The target was a MarR family winged helix-turn-helix transcriptional regulator from Akkermansia muciniphila.

Target sequence: MSKESVNIHVNNYCQLRDKQYAVYTEYARKHGLTTKELFILDIIYFAQDGCTQAGICERLSATKQTVSAAIKKFWKLGYLSFEESKTDRRIRLIRFTAAGKEYVERIIPLPRRRKTTPWRN

Starting nanobody, numbered sequentially along the chain: QVQLVETGGGLVQAGGSLRLSCVASGGTLSIIRMGWFRQAPGKERDFVAGISLLTGLTYYQDSVKGRFTISRDNAKNTVYLQMNSLKPEDTAVYYCKAYLPRPDPGDDDYSVWGRGTLVTVSS

Predicted structure:
């Protein structure tokens, strides 16, 4: 593979990624969110083993300040709660409250089980 | 308009491996999640694995954790399902699904299915 061919391939990938990010940003804006806030909600909702602030920072390559601000915002809205990890008391797991779950489920499409829930139809 | 095509199905002996591919085309920039489902003969379609295109987070049905891995190719609109340690119970038609954002709160999810690819695991 020539150096010119590799550069063209890398440039096309970067343009595609940037276009997708712009679409996600507009979607977040329609829901009154920053793009990072949308991503943070996605992580908290789909983290099967629970979610820590540090884990969010690592996955998003985001600052502690940015992630902490978003978590504080959602906590103040009543959407988040914290619990101690059963395996290590120093670890705080972030979870949605019932109100938070309702909120995020209006924004993020759910991976449905084969059986629909009664409220869908 | 998004279209999905699955490939990689076939016949494999128990304990073997297969890799499924799902190529998305059309208006793919708005896809926010992709997943794999499967349907065994006479049964309903069940969730297998999913990946967020927002964050790269993956999630799995318990029966496949540790054996199956979902991944994506960032340079292409393609997701993969690597299936290892296959069992006869994994025999099914495997479907790819793409999720697009709801236009407004309260709307139904907008999603697209692929045509499916058959996986047969013999004992």
């Amino acid at each position: 593979m020539s150096k010119e061919s590799v550069n063209i391939h890398v440039n096309n990938y970067c343009q595609l990624r940037d276009k997708q990010y712009a679409v996600y940003t507009e979607y977040a804006r329609k829901h009154g969110l920053t793009t990072k806030e949308l991503f943070i909600l996605d992580i908290i909702y789909f983290a099967q083993d629970g979610c820590t602030q540090a884990g969010i920072c690592e996955r998003l390559s985001a600052t502690k300040q940015t992630v902490s601000a978003a978590i504080k915002k959602f906590w103040k809205l009543g959407y988040l709660s914290f619990e101690e990890s059963k395996t290590d008391r120093r670890i705080r797991l972030i979870r949605f409250t019932a109100a938070g779950k309702e909120y995020v489920e209006r924004i993020i499409p759910l991976p449905r089980r084969r059986k629909t829930t009664p409220w869908r139809n | 308009q998004v279209q999905l095509v699955e490939t990689g199905g076939g016949l494999v002996q128990a304990g073997g491996s297969l890799r499924l591919s799902c190529v998305a085309s059309g208006g793919t920039l708005s896809i926010i999640r992709m997943g794999w489902f499967r349907q065994a003969p006479g049964k309903e379609r069940d969730f297998v694995a999913g990946i967020s295109l927002l964050t790269g987070l993956t999630y799995y049905q318990d029966s496949v954790k540790g054996r199956f891995t979902i991944s994506r190719d960032n340079a292409k609109n393609t997701v993969y399902l690597q299936m290892n340690s296959l069992k006869p119970e994994d025999t099914a038609v495997y479907y790819c699904k793409a999720y697009l954002p709801r236009p407004d709160p309260g709307d139904d999810d907008y999603s697209v299915w692929g045509r499916g690819t058959l996986v047969t695991v013999s004992s």

All structures and outcomes here were computed, not measured.

The first step combined L54I in CDR2 with R102P in CDR3 and was predicted to impair binding. L54 had nestled among the target's Y24, L38, F39 and D42, whereas isoleucine, which branches nearer the backbone, reached only Y24 and F39. Proline gave up arginine's hydrogen bond to the target's E105 backbone and lay against Y27 instead. Either change could have been responsible, and the starting nanobody remained the working design.

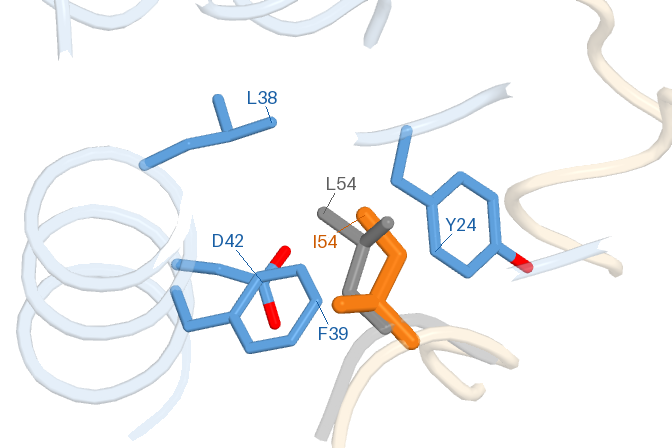
L54I beside target Y24, L38, F39 and D42, with the old side chain gray, the new one orange and target residues blue. Each close-up shows one of several predicted models, with close polar atoms joined by dashes; the text follows the consensus of the predictions, so the two can differ.

With Y99L in CDR3, predicted affinity decreased. The tyrosine had rested on L110 and P111 in a target loop, but leucine met P109 and W119, and the whole nanobody shifted. A broad ring may have been needed to seat it against this loop. Tyrosine was retained.

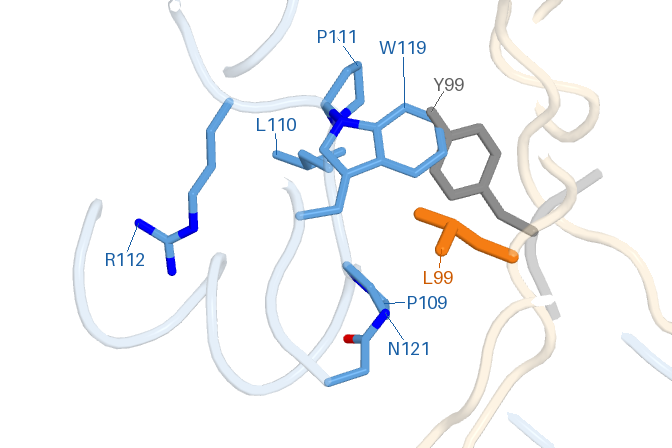
Y99L with target P109, L110, P111 and W119.

Y99W ranked about level with the working design. Tryptophan preserved the contacts with target L110 and P111 and added P109. Aromatic faces stack well against proline, which may explain why it could stand in for tyrosine when leucine could not. The change was not adopted.

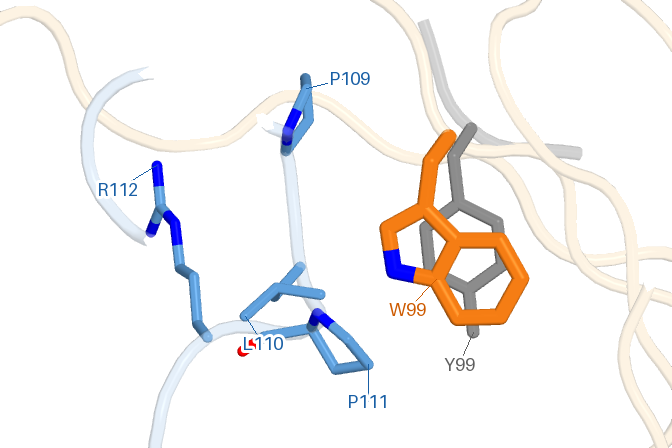
Y99W with target P109, L110 and P111.

L29R in CDR1 ranked lower and was discarded. Leucine had lain along K19 and Q20 of a target helix, while arginine touched only K19. Placing a positive charge beside that lysine was a plausible cause.

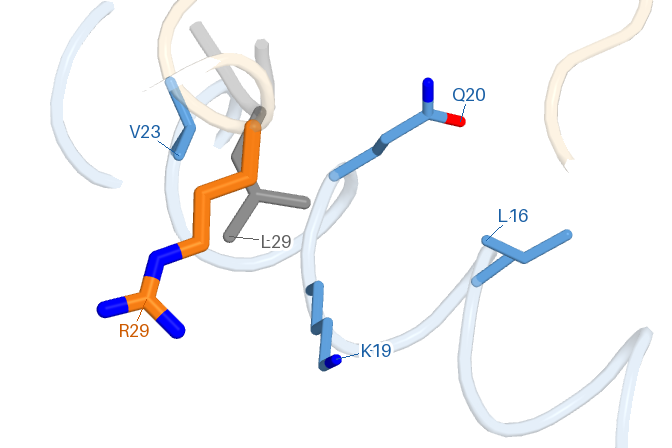
L29R with target K19 and Q20.

Together, G56F in CDR2 and P101L in CDR3 were predicted to improve binding. Glycine had only grazed the target's R59, whereas phenylalanine lay against R17, a residue able to interact favorably with aromatic rings. Leucine kept proline's contact with target Y27 and extended to Y24. Both changes plausibly buried more surface, though their contributions could not be separated. Both entered the working design.

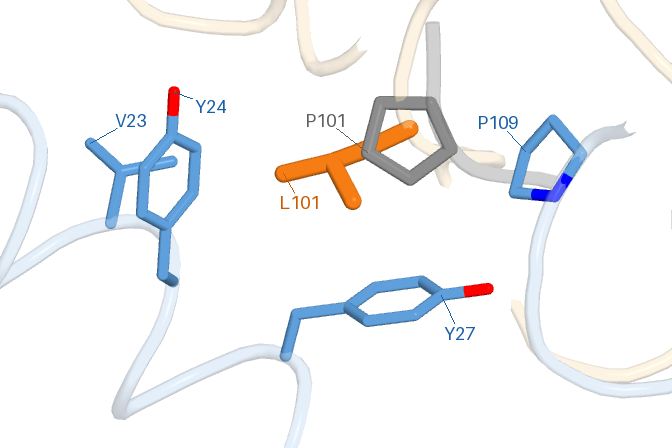
P101L with target Y24 and Y27.

Predicted affinity decreased when L57R and Y59F were made together in CDR2. L57 had covered the target's I43, F46, A47 and R59. Arginine hydrogen-bonded to the F46 backbone, but lost the nonpolar contacts and brought like charge close to R59. The new F59 still touched target F46 and exchanged Q48 for W119. The binder's T55 and Y60 also lost hydrogen bonds to D42 and Q48, respectively. Repulsion may have contributed, but neither change was tested alone, and neither was kept.

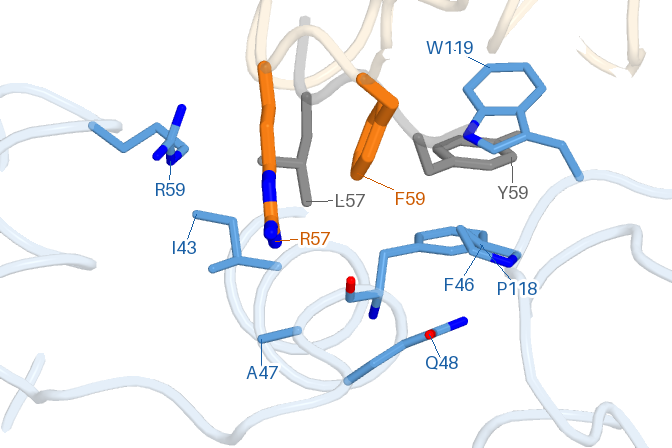
L57R and Y59F with target I43, F46, A47, Q48, R59 and W119.

The pair L53S in CDR2 and P103Y in CDR3 ranked lower. The original residues had made backbone hydrogen bonds with the target's R17 and K30, respectively. Both bonds disappeared, leaving serine only brushing target Y24 and tyrosine leaning on Y27. The new side chains may have altered how the loops sat, and the pair was set aside.

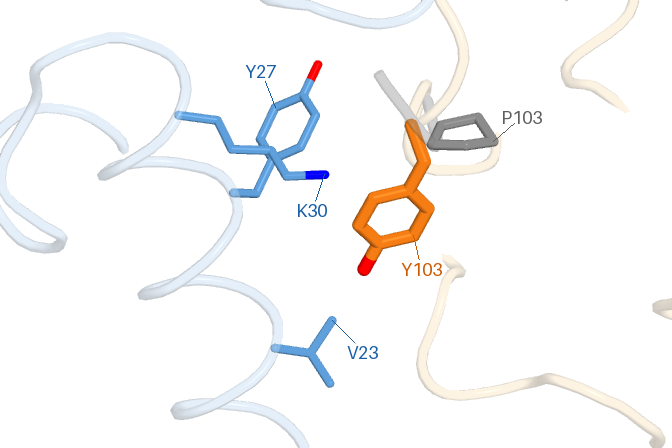
P103Y with target V23, Y27 and K30.

L54M increased predicted affinity and was carried forward. Methionine occupied the same pocket of target Y24, L38, F39 and D42 and preserved the backbone hydrogen bond with R17, so the contacts alone did not explain the gain. Its flexible, unbranched chain may have fitted more closely than either leucine or isoleucine.

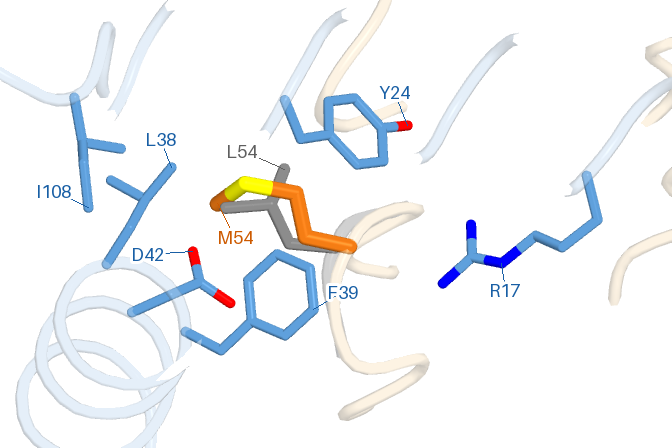
L54M with target R17, Y24, L38, F39 and D42.

L57I ranked higher and joined the working design. At this stage leucine touched the target's I43, F46 and R59, and isoleucine held all of these while also reaching A47. Farther away, the binder's Y99 gained a hydrogen bond to the N121 backbone. This largely nonpolar patch seemed to suit a compact hydrophobic residue, consistent with the earlier result for the pair containing arginine.

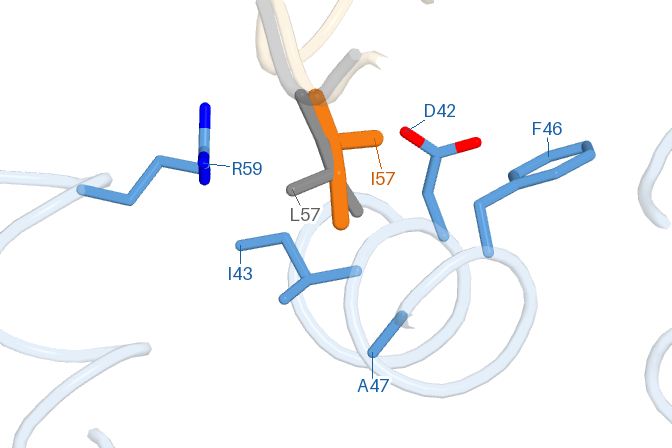
L57I with target I43, F46, A47 and R59.

L29V left predicted affinity essentially unchanged and was not taken up. The shorter valine touched target K19 but no longer Q20, and the binder's Y99 lost its bond to N121. Arginine had also lost Q20, so its poorer showing more likely reflected charge or bulk.

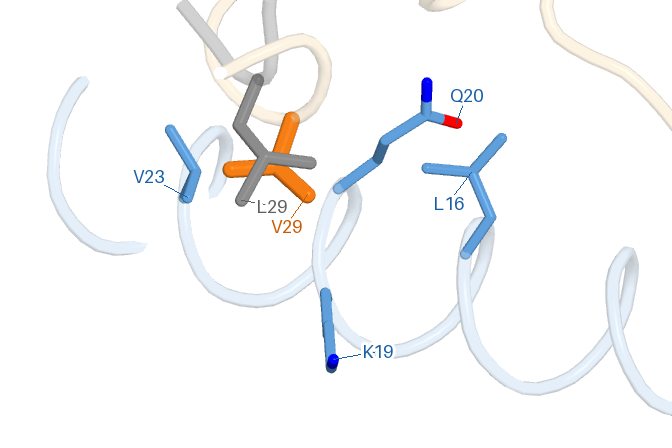
L29V with target K19 and Q20.

The ranking held steady with P103R. The backbone hydrogen bond with target K30 vanished, and arginine found no lasting partner. That bond therefore seemed dispensable, hinting that the earlier decline came from L53S or from the tyrosine itself. Proline stayed.

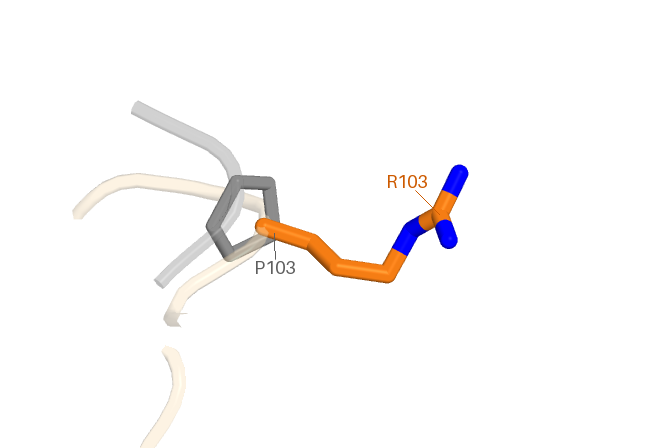
P103R, with no target residue near enough to be drawn.

T55G in CDR2 was predicted to impair binding severely and was dropped. Threonine had fitted against the target's F39, D42 and I43 while hydrogen-bonding to D42. Glycine offered only a backbone bond to D42, and the neighboring L53 and M54 lost their backbone bonds with the target. Removing the side chain probably both left a cavity and loosened the loop.

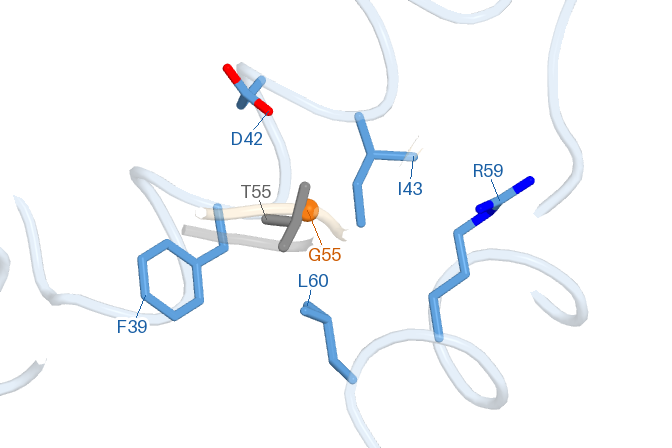
T55G with target F39, D42 and I43.

K97T, at the base of CDR3, made no appreciable difference to the ranking. Lysine had hydrogen-bonded to the backbone of N121, the target's terminal residue, whereas threonine made no sustained contact. The binder's F37 and Y99 also lost interactions with N121, suggesting that this end of the target contributed little. The working design kept lysine.

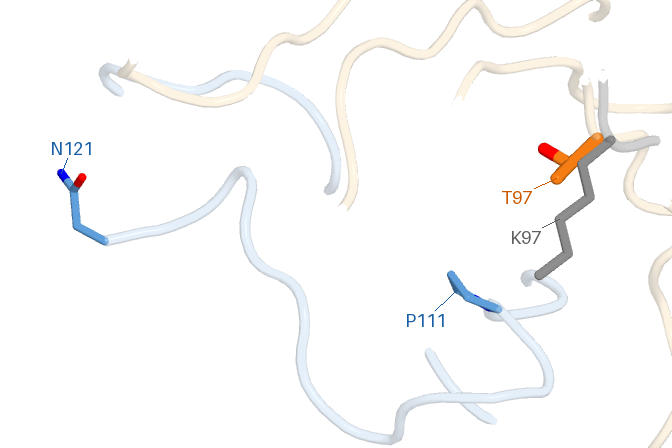
K97T with target P111 and N121.

Predicted affinity decreased sharply with T55I, which was not retained. Isoleucine still touched target F39, D42 and I43, but had no hydroxyl to bond with D42. The binder's L53 and F56 lost backbone bonds with Y24 and R59, and a salt bridge gained between its R33 and D42 did not compensate. Taken with the glycine result, this suggested that the site needed both threonine's modest bulk and its hydroxyl.

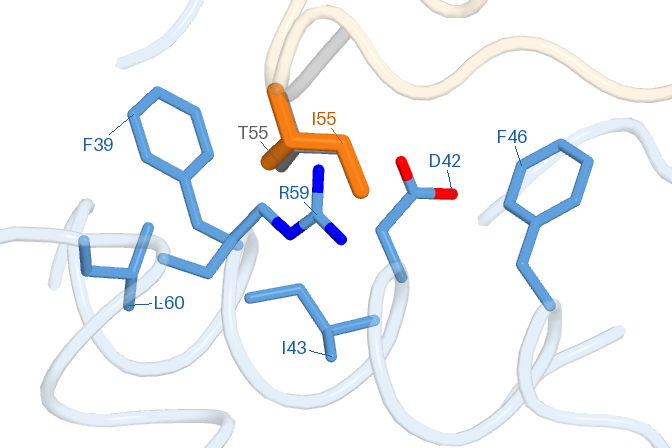
T55I with target F39, D42 and I43.

D109N in CDR3 was predicted to be neutral for binding. Aspartate had touched the target's P109 and L110 and hydrogen-bonded to the L110 backbone, while asparagine made no persistent contact. These interactions apparently added little, and the working design stayed as it was.

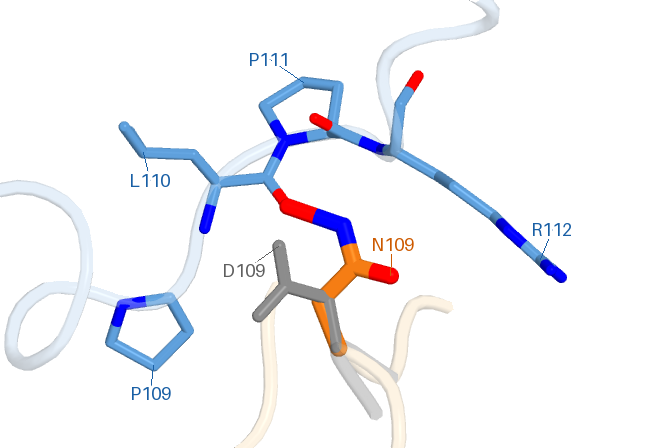
D109N with target P109, L110, P111 and R112.

R102D ranked about the same as the working design and was left out. Arginine had hydrogen-bonded to the backbone of target R106 and I107, whereas aspartate merely skimmed Y27. Tolerance of a charge reversal suggested that arginine was not essential, so the decline in the first step more likely arose from L54I or from proline's backbone constraint.

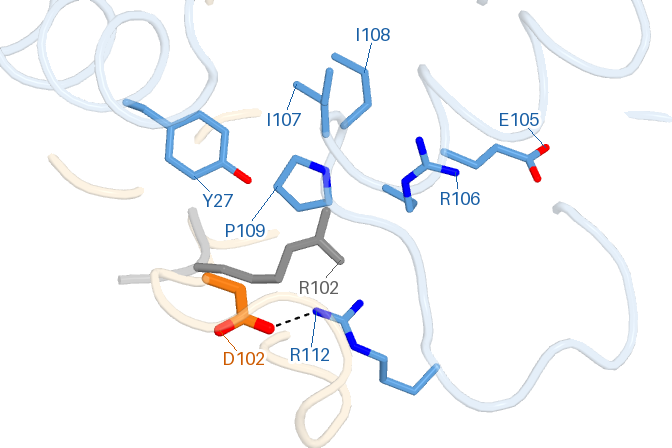
R102D with target Y27, R106 and I107.

The best design carried L54M, G56F, L57I and P101L. It ranked far higher than the starting nanobody, and its interface was predicted with confidence.

Final sequence: QVQLVETGGGLVQAGGSLRLSCVASGGTLSIIRMGWFRQAPGKERDFVAGISLMTFITYYQDSVKGRFTISRDNAKNTVYLQMNSLKPEDTAVYYCKAYLLRPDPGDDDYSVWGRGTLVTVSS

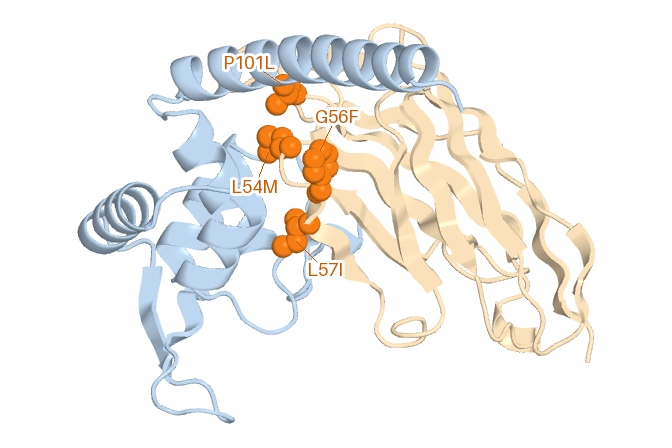
The final complex, with the target pale blue, the binder pale orange and the side chains that differ from the start as orange spheres.

Overall, the predictions favored a closely fitted CDR2 against the target's surface around F39, D42, I43 and F46. They called for threonine at binder position 55, supplying both nonpolar contact and a hydrogen bond to D42, flanked by flexible methionine at 54 and compact isoleucine at 57. Phenylalanine at 56 and leucine at 101 were favored as a pair, an aromatic ring suited 99 beside target P111, and either leucine or valine served at 29. The polar contacts of binder positions 97, 102, 103 and 109 could each be given up with little predicted cost. The predictions argued against removing or enlarging the side chain of T55, replacing the ring at 99 with leucine, and placing positive charge beside the target's K19 or, less certainly, its R59.